# A nanobody against an FkbM methyltransferase domain protein

The target is a methyltransferase FkbM domain-containing protein from Alphaproteobacteria.

Target sequence: MIIKALQKLKSFGFEPKNILDIGANKGKWTLEVRKKVFINSQYTLIEAIDYNELEKLTIKYNNITFKNLLLDEKEHIVTWYEKRNTGDSIFKENTGYFDDCKEINRKTTTLDLSFSNNEFFDLIKIDCQGAEISILKGGKSLIEKASIIILEVPFMGEYNKGAPNFYEHIEYMNNIGYRVYDIVELHRIKDILIQIDIIFIKKGHHFESKVDNLIKELGR

Starting nanobody, numbered sequentially along the chain: QVQLVESGGGLVQAGGSLRLSCAASGSIFGVIAMGWYRQAPGKQRELVAAILSSEETIYADSVKGRFTISRDNAKNTVYLQMNSLKPGDTAVYYCNLIRLLAGVVERYWGQGTQVTVSS

In silico complex, binder last:
């Protein structure tokens, strides 16, 4: 569903030079999009967890890079459970009673602090399970320069207490000049819709006129 | 800052061999990989081979079984032994170093060395 939607946007002339994958995990979204839609784009992956898979991606593909960052609205210190000492210590931590519970202090940062004023991303994906609005608030300069934002948004319930609900995500995106374009993934648990992935397009972008023209062609 | 000095390129007949070397100097703390990319005229730069700090190796499919990457940790130098060379291996070969510092990936490139395989 996401691949077809991105291919449609490409048919409207969307050719992103720079793509930002926030909450990249092991990089599967980037690899699929790179292979099937935007092979020549530059990809920057942001992930708080230091996965070895991300290191291997940057070695294998010179148009993929990553930053191991914990993104927030502001810089501050949080307690983080260390997942990685070395490849060998990961196994020991999983088998030891206290080895899985190492605590470290970790500094958050913002999107705008993590990139120079000359950097831009045409397509931004955020999938951080409740941190999306906070990350967006820390990235006002980058978001103003973007054309398309993809968010994973809660539908029923809250993943975290006090996390923004569905309406708060839509309201925030509208307030920063973005509108809903498409719903590209549905996640259900026991037939209840828990979360969705939404493509937002910047209001006033020439894609709107192309969509309007297509709608005119389909009906009266 | 990281500096990469490449050597060992040149002209060779098809079926022949060459050995490339790349010495790294400067701020080499945090290196996670070194390796070789190549770029033929009109083509994008592509991975040839890499060796990770774990000593795991990665090869492009087009060179597996013909090329061997190795590392001399004492000299911070990587070598690419290229055997059974084909005209399709003709390219500029770039040494590459990848460093991870404070969660951020940094890439460094050598100036490139020409490898020409004549038929």
């Amino acid at each position: 569903m996401i691949i077809k939607a991105l291919q449609k946007l490409k048919s409207f002339g969307f050719e992103p030079k720079n793509i930002l994958d926030i909450g990249a995990n092991k990089g599967k979204w980037t690899l699929e999009v790179r292979k099937k839609v935007f092979i020549n784009s530059q990809y920057t992956l942001i992930e708080a967890i230091d996965y070895n898979e991300l290191e291997k991606l940057t070695i294998k593909y010179n148009n993929i890079t990553f930053k191991n960052l914990l993104l927030d609205e502001k810089e501050h210190i949080v307690t983080w459970y260390e997942k990685r000492n070395t490849g060998d210590s990961i196994f020991k931590e999983n088998t030891g009673y206290f080895d899985d519970c190492k605590e470290i202090n970790r500094k958050t940062t913002t999107l705008d602090l993590s990139f120079s004023n000359n950097e831009f991303f045409d397509l931004i994906k955020i999938d951080c399970q409740g941190a999306e609005i906070s990350i967006l608030k820390g990235g006002k300069s980058l978001i103003e320069k973007a054309s398309i934002i993809i968010l994973e948004v809660p539908f029923m319930g809250e993943y975290n207490k006090g996390a923004p609900n569905f309406y708060e995500h839509i309201e925030y995106m509208n307030n920063i000049g973005y509108r809903v374009y498409d719903i590209v993934e549905l996640h259900r648990i026991k037939d209840i819709l828990i979360q969705i992935d939404i493509i937002f397009i910047k209001k006033g972008h020439h894609f709107e006129s192309k969509v309007d023209n297509l709608i005119k062609e389909l009906g009266r | 800052q990281v500096q990469l000095v490449e050597s060992g390129g040149g002209l060779v007949q098809a079926g022949g061999s060459l050995r490339l070397s790349c010495a790294a100097s400067g701020s080499i703390f945090g290196v996670i990989a070194m390796g070789w990319y190549r770029q033929a005229p009109g083509k994008q730069r592509e991975l040839v081979a890499a060796i990770l700090s774990s000593e795991e190796t990665i090869y492009a499919d087009s060179v597996k079984g013909r090329f061997t990457i190795s590392r001399d940790n004492a000299k911070n130098t990587v070598y690419l032994q290229m055997n059974s060379l084909k005209p399709g291996d003709t390219a500029v070969y770039y040494c590459n170093l990848i460093r991870l510092l404070a969660g951020v990936v940094e890439r460094y490139w050598g100036q490139g060395t020409q490898v020409t395989v004549s038929s």

All structures and changes in binding described here were predicted by computation, and none was measured.

## CDR3 and the target strand

Step 1 made two changes in the binder's CDR3, L100→T and R107→H. L100 had rested against target F66, while R107 had hydrogen-bonded to the backbone of target T58, Y61 and I64 and lain against N62. Predicted affinity decreased sharply, and the starting design remained the incumbent, or best so far. No reliable complex emerged. Histidine probably could not match arginine's reach and spread of hydrogen-bond donors, though either change could have been responsible.

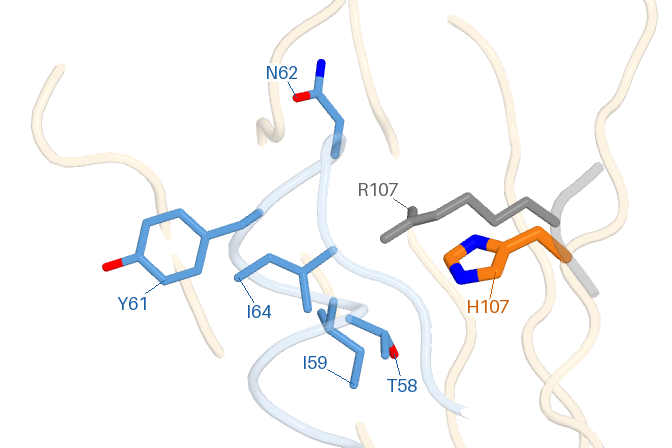
R107→H near target T58, Y61, N62 and I64, with the old side chain in gray, the new one in orange and target residues in blue. These views use one predicted model apiece and draw its polar contacts as dashes; some don't hold up in repeat predictions, and the text doesn't count them.

Step 2 tried V104→T and V105→T in the same loop. V104 had touched target K67, and V105 had contacted F66 through both its side chain and a backbone hydrogen bond. This was a poorer predicted binder and was set aside. T104 still touched K67, and T105 met target T58 and added a hydrogen bond to the F66 backbone. However, L100 left F66 and R107 lost its bond to target I64, which may have outweighed the gain.

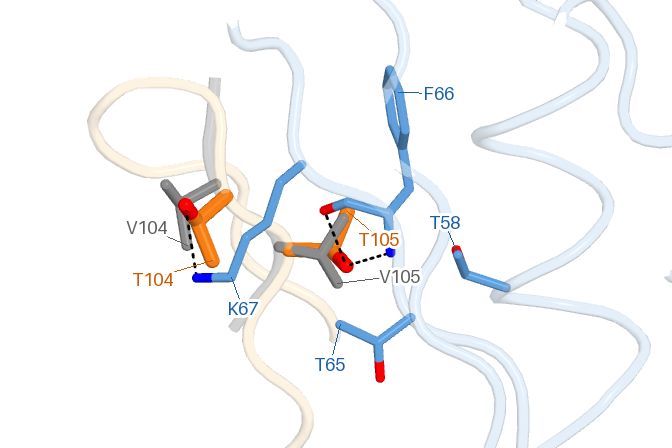
V104→T and V105→T beside target T58, T65, F66 and K67.

## CDR2 and the target helix

In step 3, CDR2 received L52→F and I58→F. L52 had lain against K56 and I59 on the target helix, and binder I58 had only grazed I59. The variant was a much poorer predicted binder, with no dependable placement on the target, and was dropped. Two aromatic rings may have been too bulky for this face of the helix.

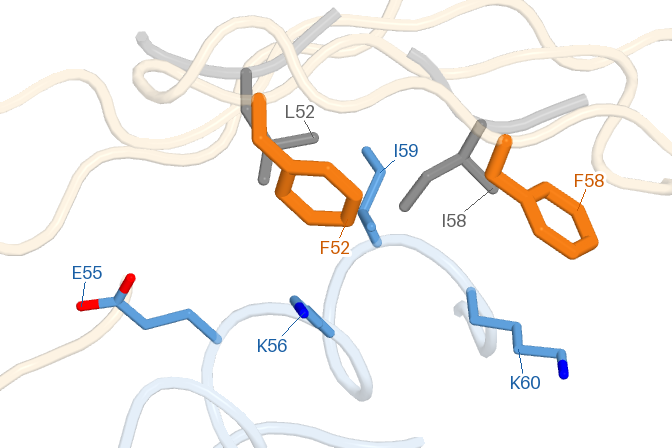
L52→F and I58→F facing target E55, K56, I59 and K60.

Step 4 combined L52→K with V104→T and V105→T, replacing the leucine beside target K56 and I59 and the valines beside K67 and F66. Predicted affinity increased, and all three changes entered the incumbent. K52 formed a salt bridge with target E55 while still touching I59. T104 stayed against K67, and T105 contacted target T58 and F66, again with the extra hydrogen bond. Since the threonines alone had fared worse, the gain pointed to K52. Lysine plausibly suited the spot by offering a hydrocarbon stem to I59 and a positive tip to E55.

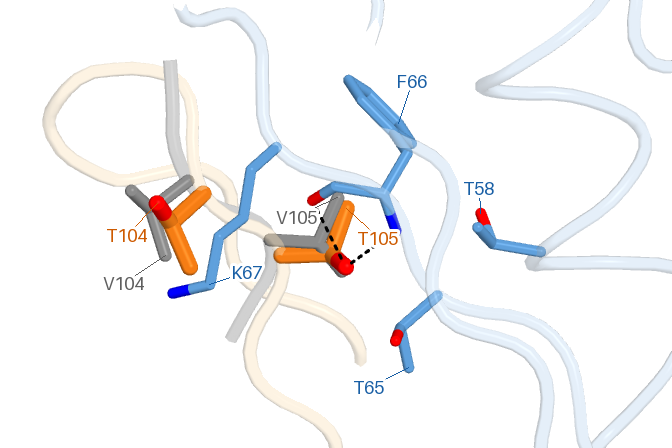
V104→T and V105→T alongside target T58, T65, F66 and K67.

## CDR3 and the end of the helix

Step 5 introduced K52→S, L100→S and R107→V. K52 had engaged target E55 and I59, L100 had touched F66, and R107 had bonded to the target backbone at T58, Y61, N62 and I64. A large decrease in predicted affinity left the incumbent in place. The complex could not be modelled reliably, probably because three contacting side chains had been shortened at once.

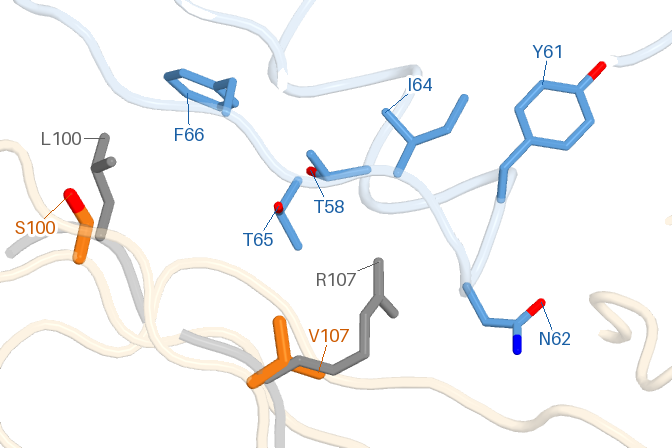
R107→V and L100→S, overlaid on the earlier design's pose, near target T58, Y61, N62, I64 and F66.

Step 6 changed L100→Q and R107→S, again altering the contact with target F66 and the backbone bonds at the helix end. This too was a far poorer predicted binder, without a trustworthy pose, and was discarded. K52 was intact, so the CDR3 pair was enough to do the damage. A helix end exposes carbonyl groups that suit arginine, and serine was probably too short to reach them, but its effect was not separated from that of Q100.

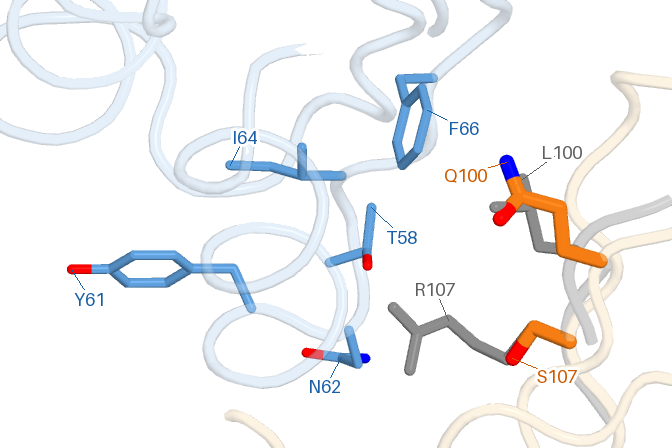
R107→S and L100→Q, overlaid on the earlier design's pose, near target T58, Y61, N62, I64 and F66.

## Around target D50, E55 and I59

Step 7 made I32→R and A33→G in CDR1. I32 had leaned on target E55, and A33 on I59. The result was a better predicted binder and became the incumbent. R32 formed salt bridges with target D50 and E55, while G33 scarcely reached I59. In the framework, Y37 gained hydrogen bonds to the backbone of target K60 and N62, and L47 met K60, although L100 and T105 lost their side-chain contact with F66. Pairing arginine with the acidic patch was the likely benefit, but glycine may also have let the binder settle differently.

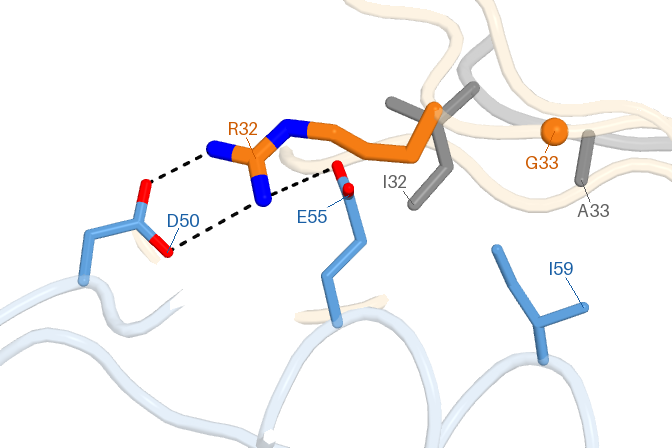
I32→R and A33→G next to target D50, E55 and I59.

Step 8 paired I98→L with R107→H in CDR3. I98 had sat against target I59, and R107 had held the backbone of target T58, Y61 and I64. Predicted affinity fell steeply, so neither change was kept. L98 touched target E55 and I59, but H107 retained only the bond to T58, and Y37 lost its hold on K60 and N62. New contacts from binder R45, L47 and E56 evidently did not compensate. The thinner hydrogen-bond network was a plausible cause, though leucine's different shape may have contributed.

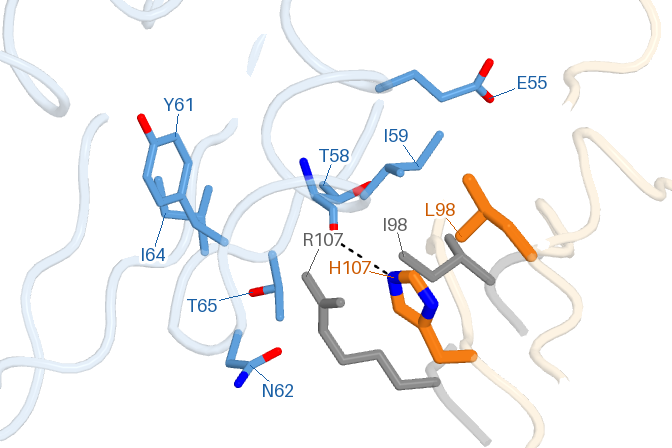
R107→H and I98→L among target E55, T58, I59, Y61, N62 and I64.

Step 9 tested K52→Y alone, replacing the lysine that paired with target E55 and touched I59. The incumbent stood, as this was a much poorer predicted binder. Y52 lay against target K56 and I59, and binder S53 picked up a hydrogen bond to E55, but the salt bridge from position 52 was gone, as was the bond from framework Q44 to target N40. This suggested that charge served better here than a large contact surface.

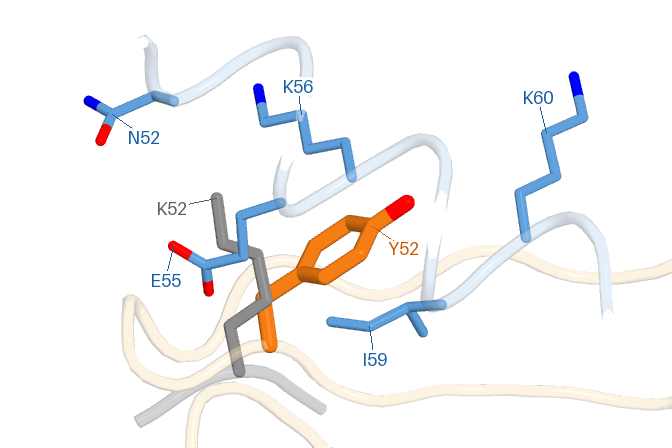
K52→Y beside target N52, E55, K56, I59 and K60.

Step 10 brought together R32→N in CDR1 with A50→L and S54→T in CDR2. R32 had bridged target D50 and E55, A50 had just brushed I59, and S54 had no consistent partner. Predicted affinity decreased greatly, and the variant, which had no credible bound pose, was rejected. Losing the salt bridges was a likely reason, with crowding by L50 another possibility.

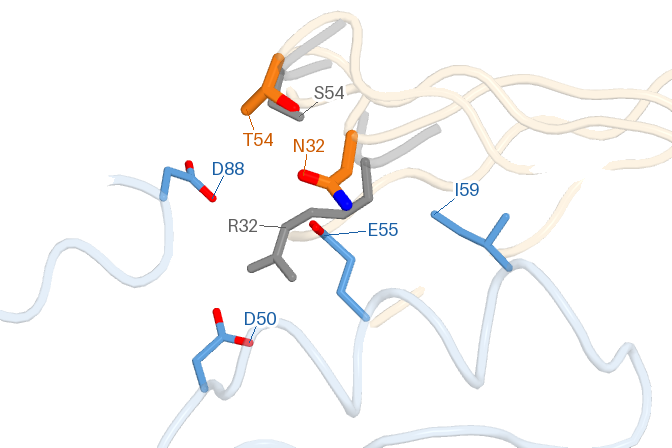
R32→N and S54→T, overlaid on the earlier design's pose, with target D50, E55, I59 and D88.

In step 11 the only change was I58→L, at a CDR2 residue that by then touched target K56 and I59. Predicted affinity was essentially unchanged, and the incumbent kept its isoleucine. L58 contacted I59 but not K56, while T105 regained contact with target F66. The position apparently tolerated a similar aliphatic side chain.

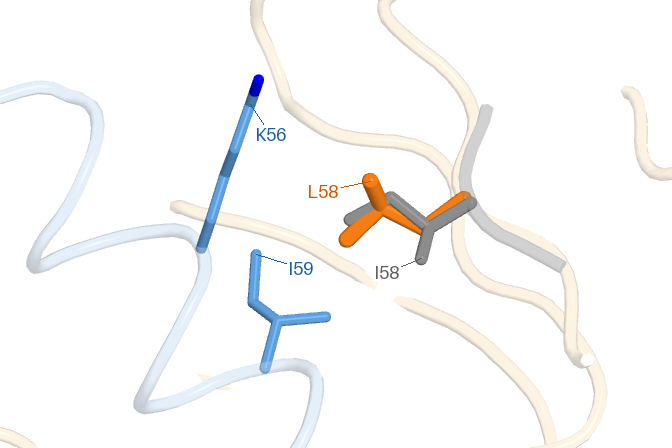
I58→L next to target K56 and I59.

Step 12 applied R32→K and K52→Y. Both old residues had formed salt bridges with target E55, with R32 also reaching D50 and K52 touching I59. The outcome was a poorer predicted binder, which was not retained. K32 kept the bridge to E55 but missed D50, Y52 again lay against target K56 and I59, and T104 lost a hydrogen bond to K67. Weaker charge pairing could account for the decline, but the contacts did not explain why it was milder than with K52→Y alone.

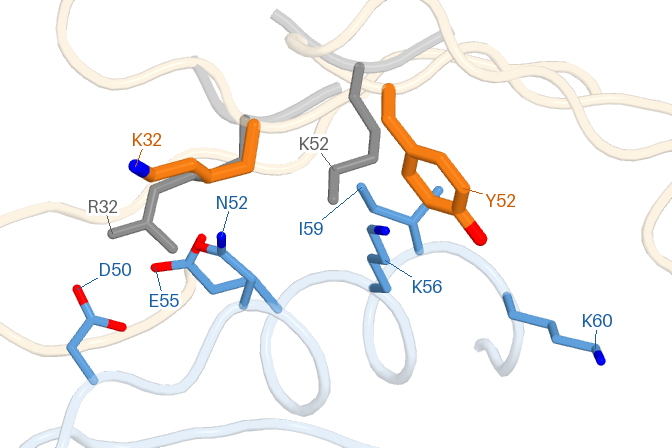
K52→Y and R32→K near target D50, E55, K56 and I59.

Step 13 isolated R32→N, removing the arginine that spanned target D50 and E55. Predicted affinity dropped sharply, no reliable complex was found, and R32 stayed. This change could therefore have accounted for step 10 by itself. Short, neutral asparagine presumably offered neither the charge of arginine or lysine nor the nonpolar contact of the original isoleucine.

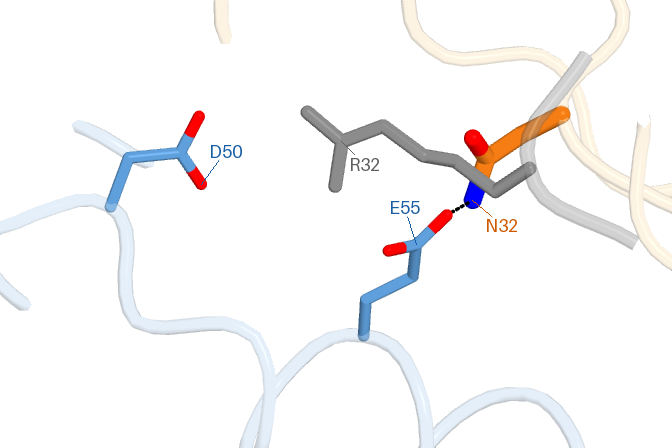
R32→N by target D50 and E55.

## The CDR loops along the helix and strand

Step 14 comprised S54→G, I98→R and T104→I. S54 had lacked a steady contact, I98 had touched target I59, and T104 had lain against K67 and hydrogen-bonded to it. The variant was a far poorer predicted binder and went no further. G54 remained without a partner. R98 touched I59, formed a salt bridge with target E55 and bonded to T58, but I104 could not hydrogen-bond to K67, and Y37 lost its contacts with K60 and N62. The long arginine may have displaced the framework, so an added salt bridge was no guarantee of a gain.

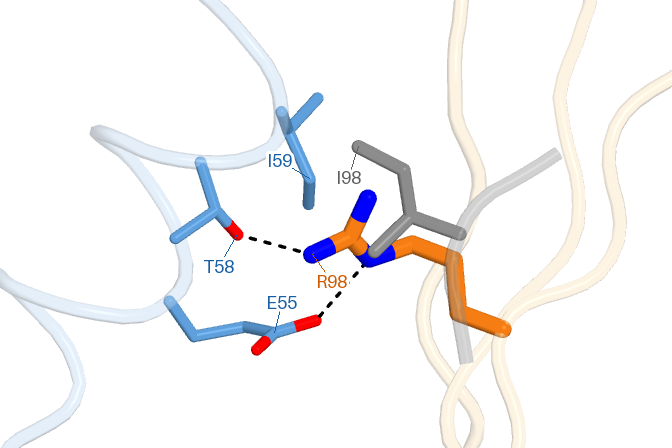
I98→R near target E55, T58 and I59.

Step 15 made I58→V and G103→K. Binder I58 had contacted target K56 and I59, and G103 in CDR3 had formed a backbone hydrogen bond with N68. There was a large decrease in predicted affinity, with no convincing pose, and the incumbent was unchanged. Glycine permits backbone angles that other residues resist, so lysine may have distorted the loop, although V58 could not be excluded as a cause.

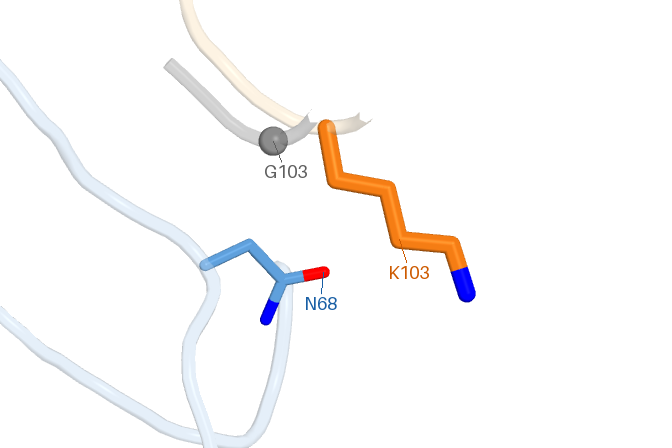
G103→K, overlaid on the earlier design's pose, beside target N68.

Step 16 shortened the CDR3 residue resting on target I59 with I98→V. Predicted affinity increased, and this design became the incumbent. V98 still touched I59, and no other contact changed, so the contacts did not explain the gain. A compact side chain may simply have fitted better, consistent with the poor results of the variants carrying leucine or arginine here.

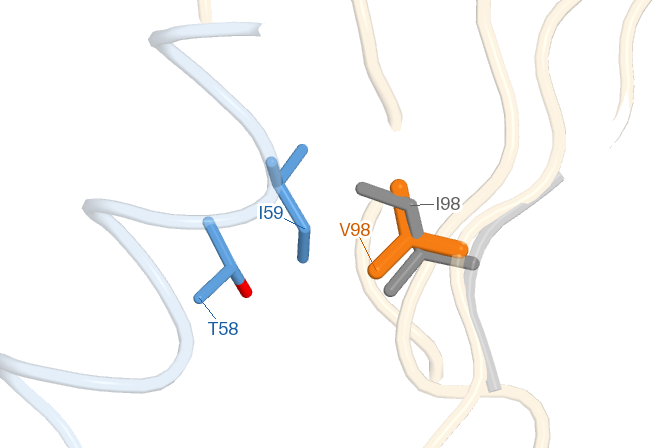
I98→V next to target T58 and I59.

Step 17 tried R32→K and G33→L in CDR1, where R32 had paired with target D50 and E55 and G33 had barely reached I59. This much poorer predicted binder could not be placed reliably and was not adopted. K32 had been compatible with a bound pose in step 12, which suggested that leucine crowded the space beside I59.

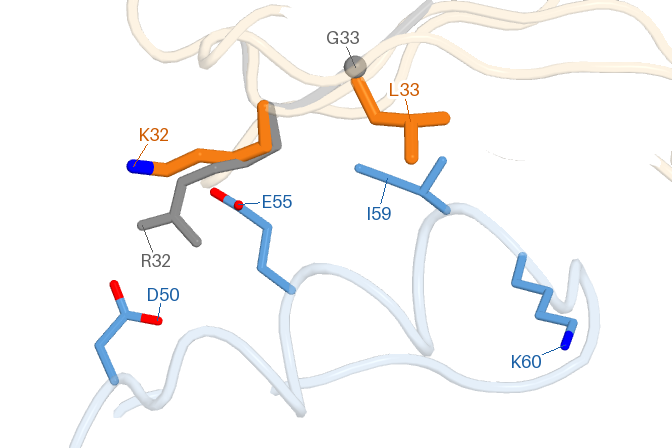
R32→K and G33→L, overlaid on the earlier design's pose, near target D50, E55, I59 and K60.

## The interface as a whole

The best design was that of step 16, carrying I32→R, A33→G, L52→K, I98→V, V104→T and V105→T. It was a far better predicted binder than the start, with a confidently modelled interface.

Final sequence: QVQLVESGGGLVQAGGSLRLSCAASGSIFGVRGMGWYRQAPGKQRELVAAIKSSEETIYADSVKGRFTISRDNAKNTVYLQMNSLKPGDTAVYYCNLVRLLAGTTERYWGQGTQVTVSS

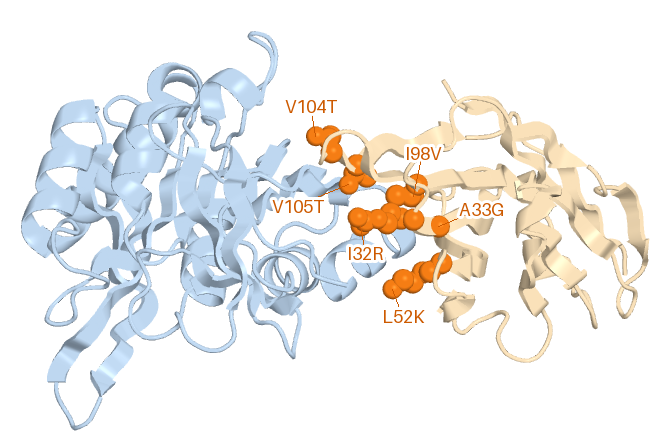
The final complex, with the target in pale blue, the binder in pale orange and the side chains that differ from the start as orange spheres.

The predictions favored long, positive side chains facing the target's acidic patch: arginine at binder position 32 for D50 and E55, and lysine at 52 for E55. Around target I59 they favored compact residues, with glycine at 33, valine at 98, and isoleucine or leucine at binder position 58. Binder E56 kept its salt bridge with target K56.

At the helix end, the favored designs kept R107 and Y37 hydrogen-bonded to the target backbone, with L47 against K60 and W109 against N62. Along the target strand, G103 and T105 made backbone bonds to N68 and F66, and T104 bonded to K67, though the threonines were never shown to help by themselves.

The predictions argued against asparagine at 32 and tyrosine at 52. With less certainty, because those changes came in combinations, they also disfavored replacing R107 or G103 and adding bulk around target I59.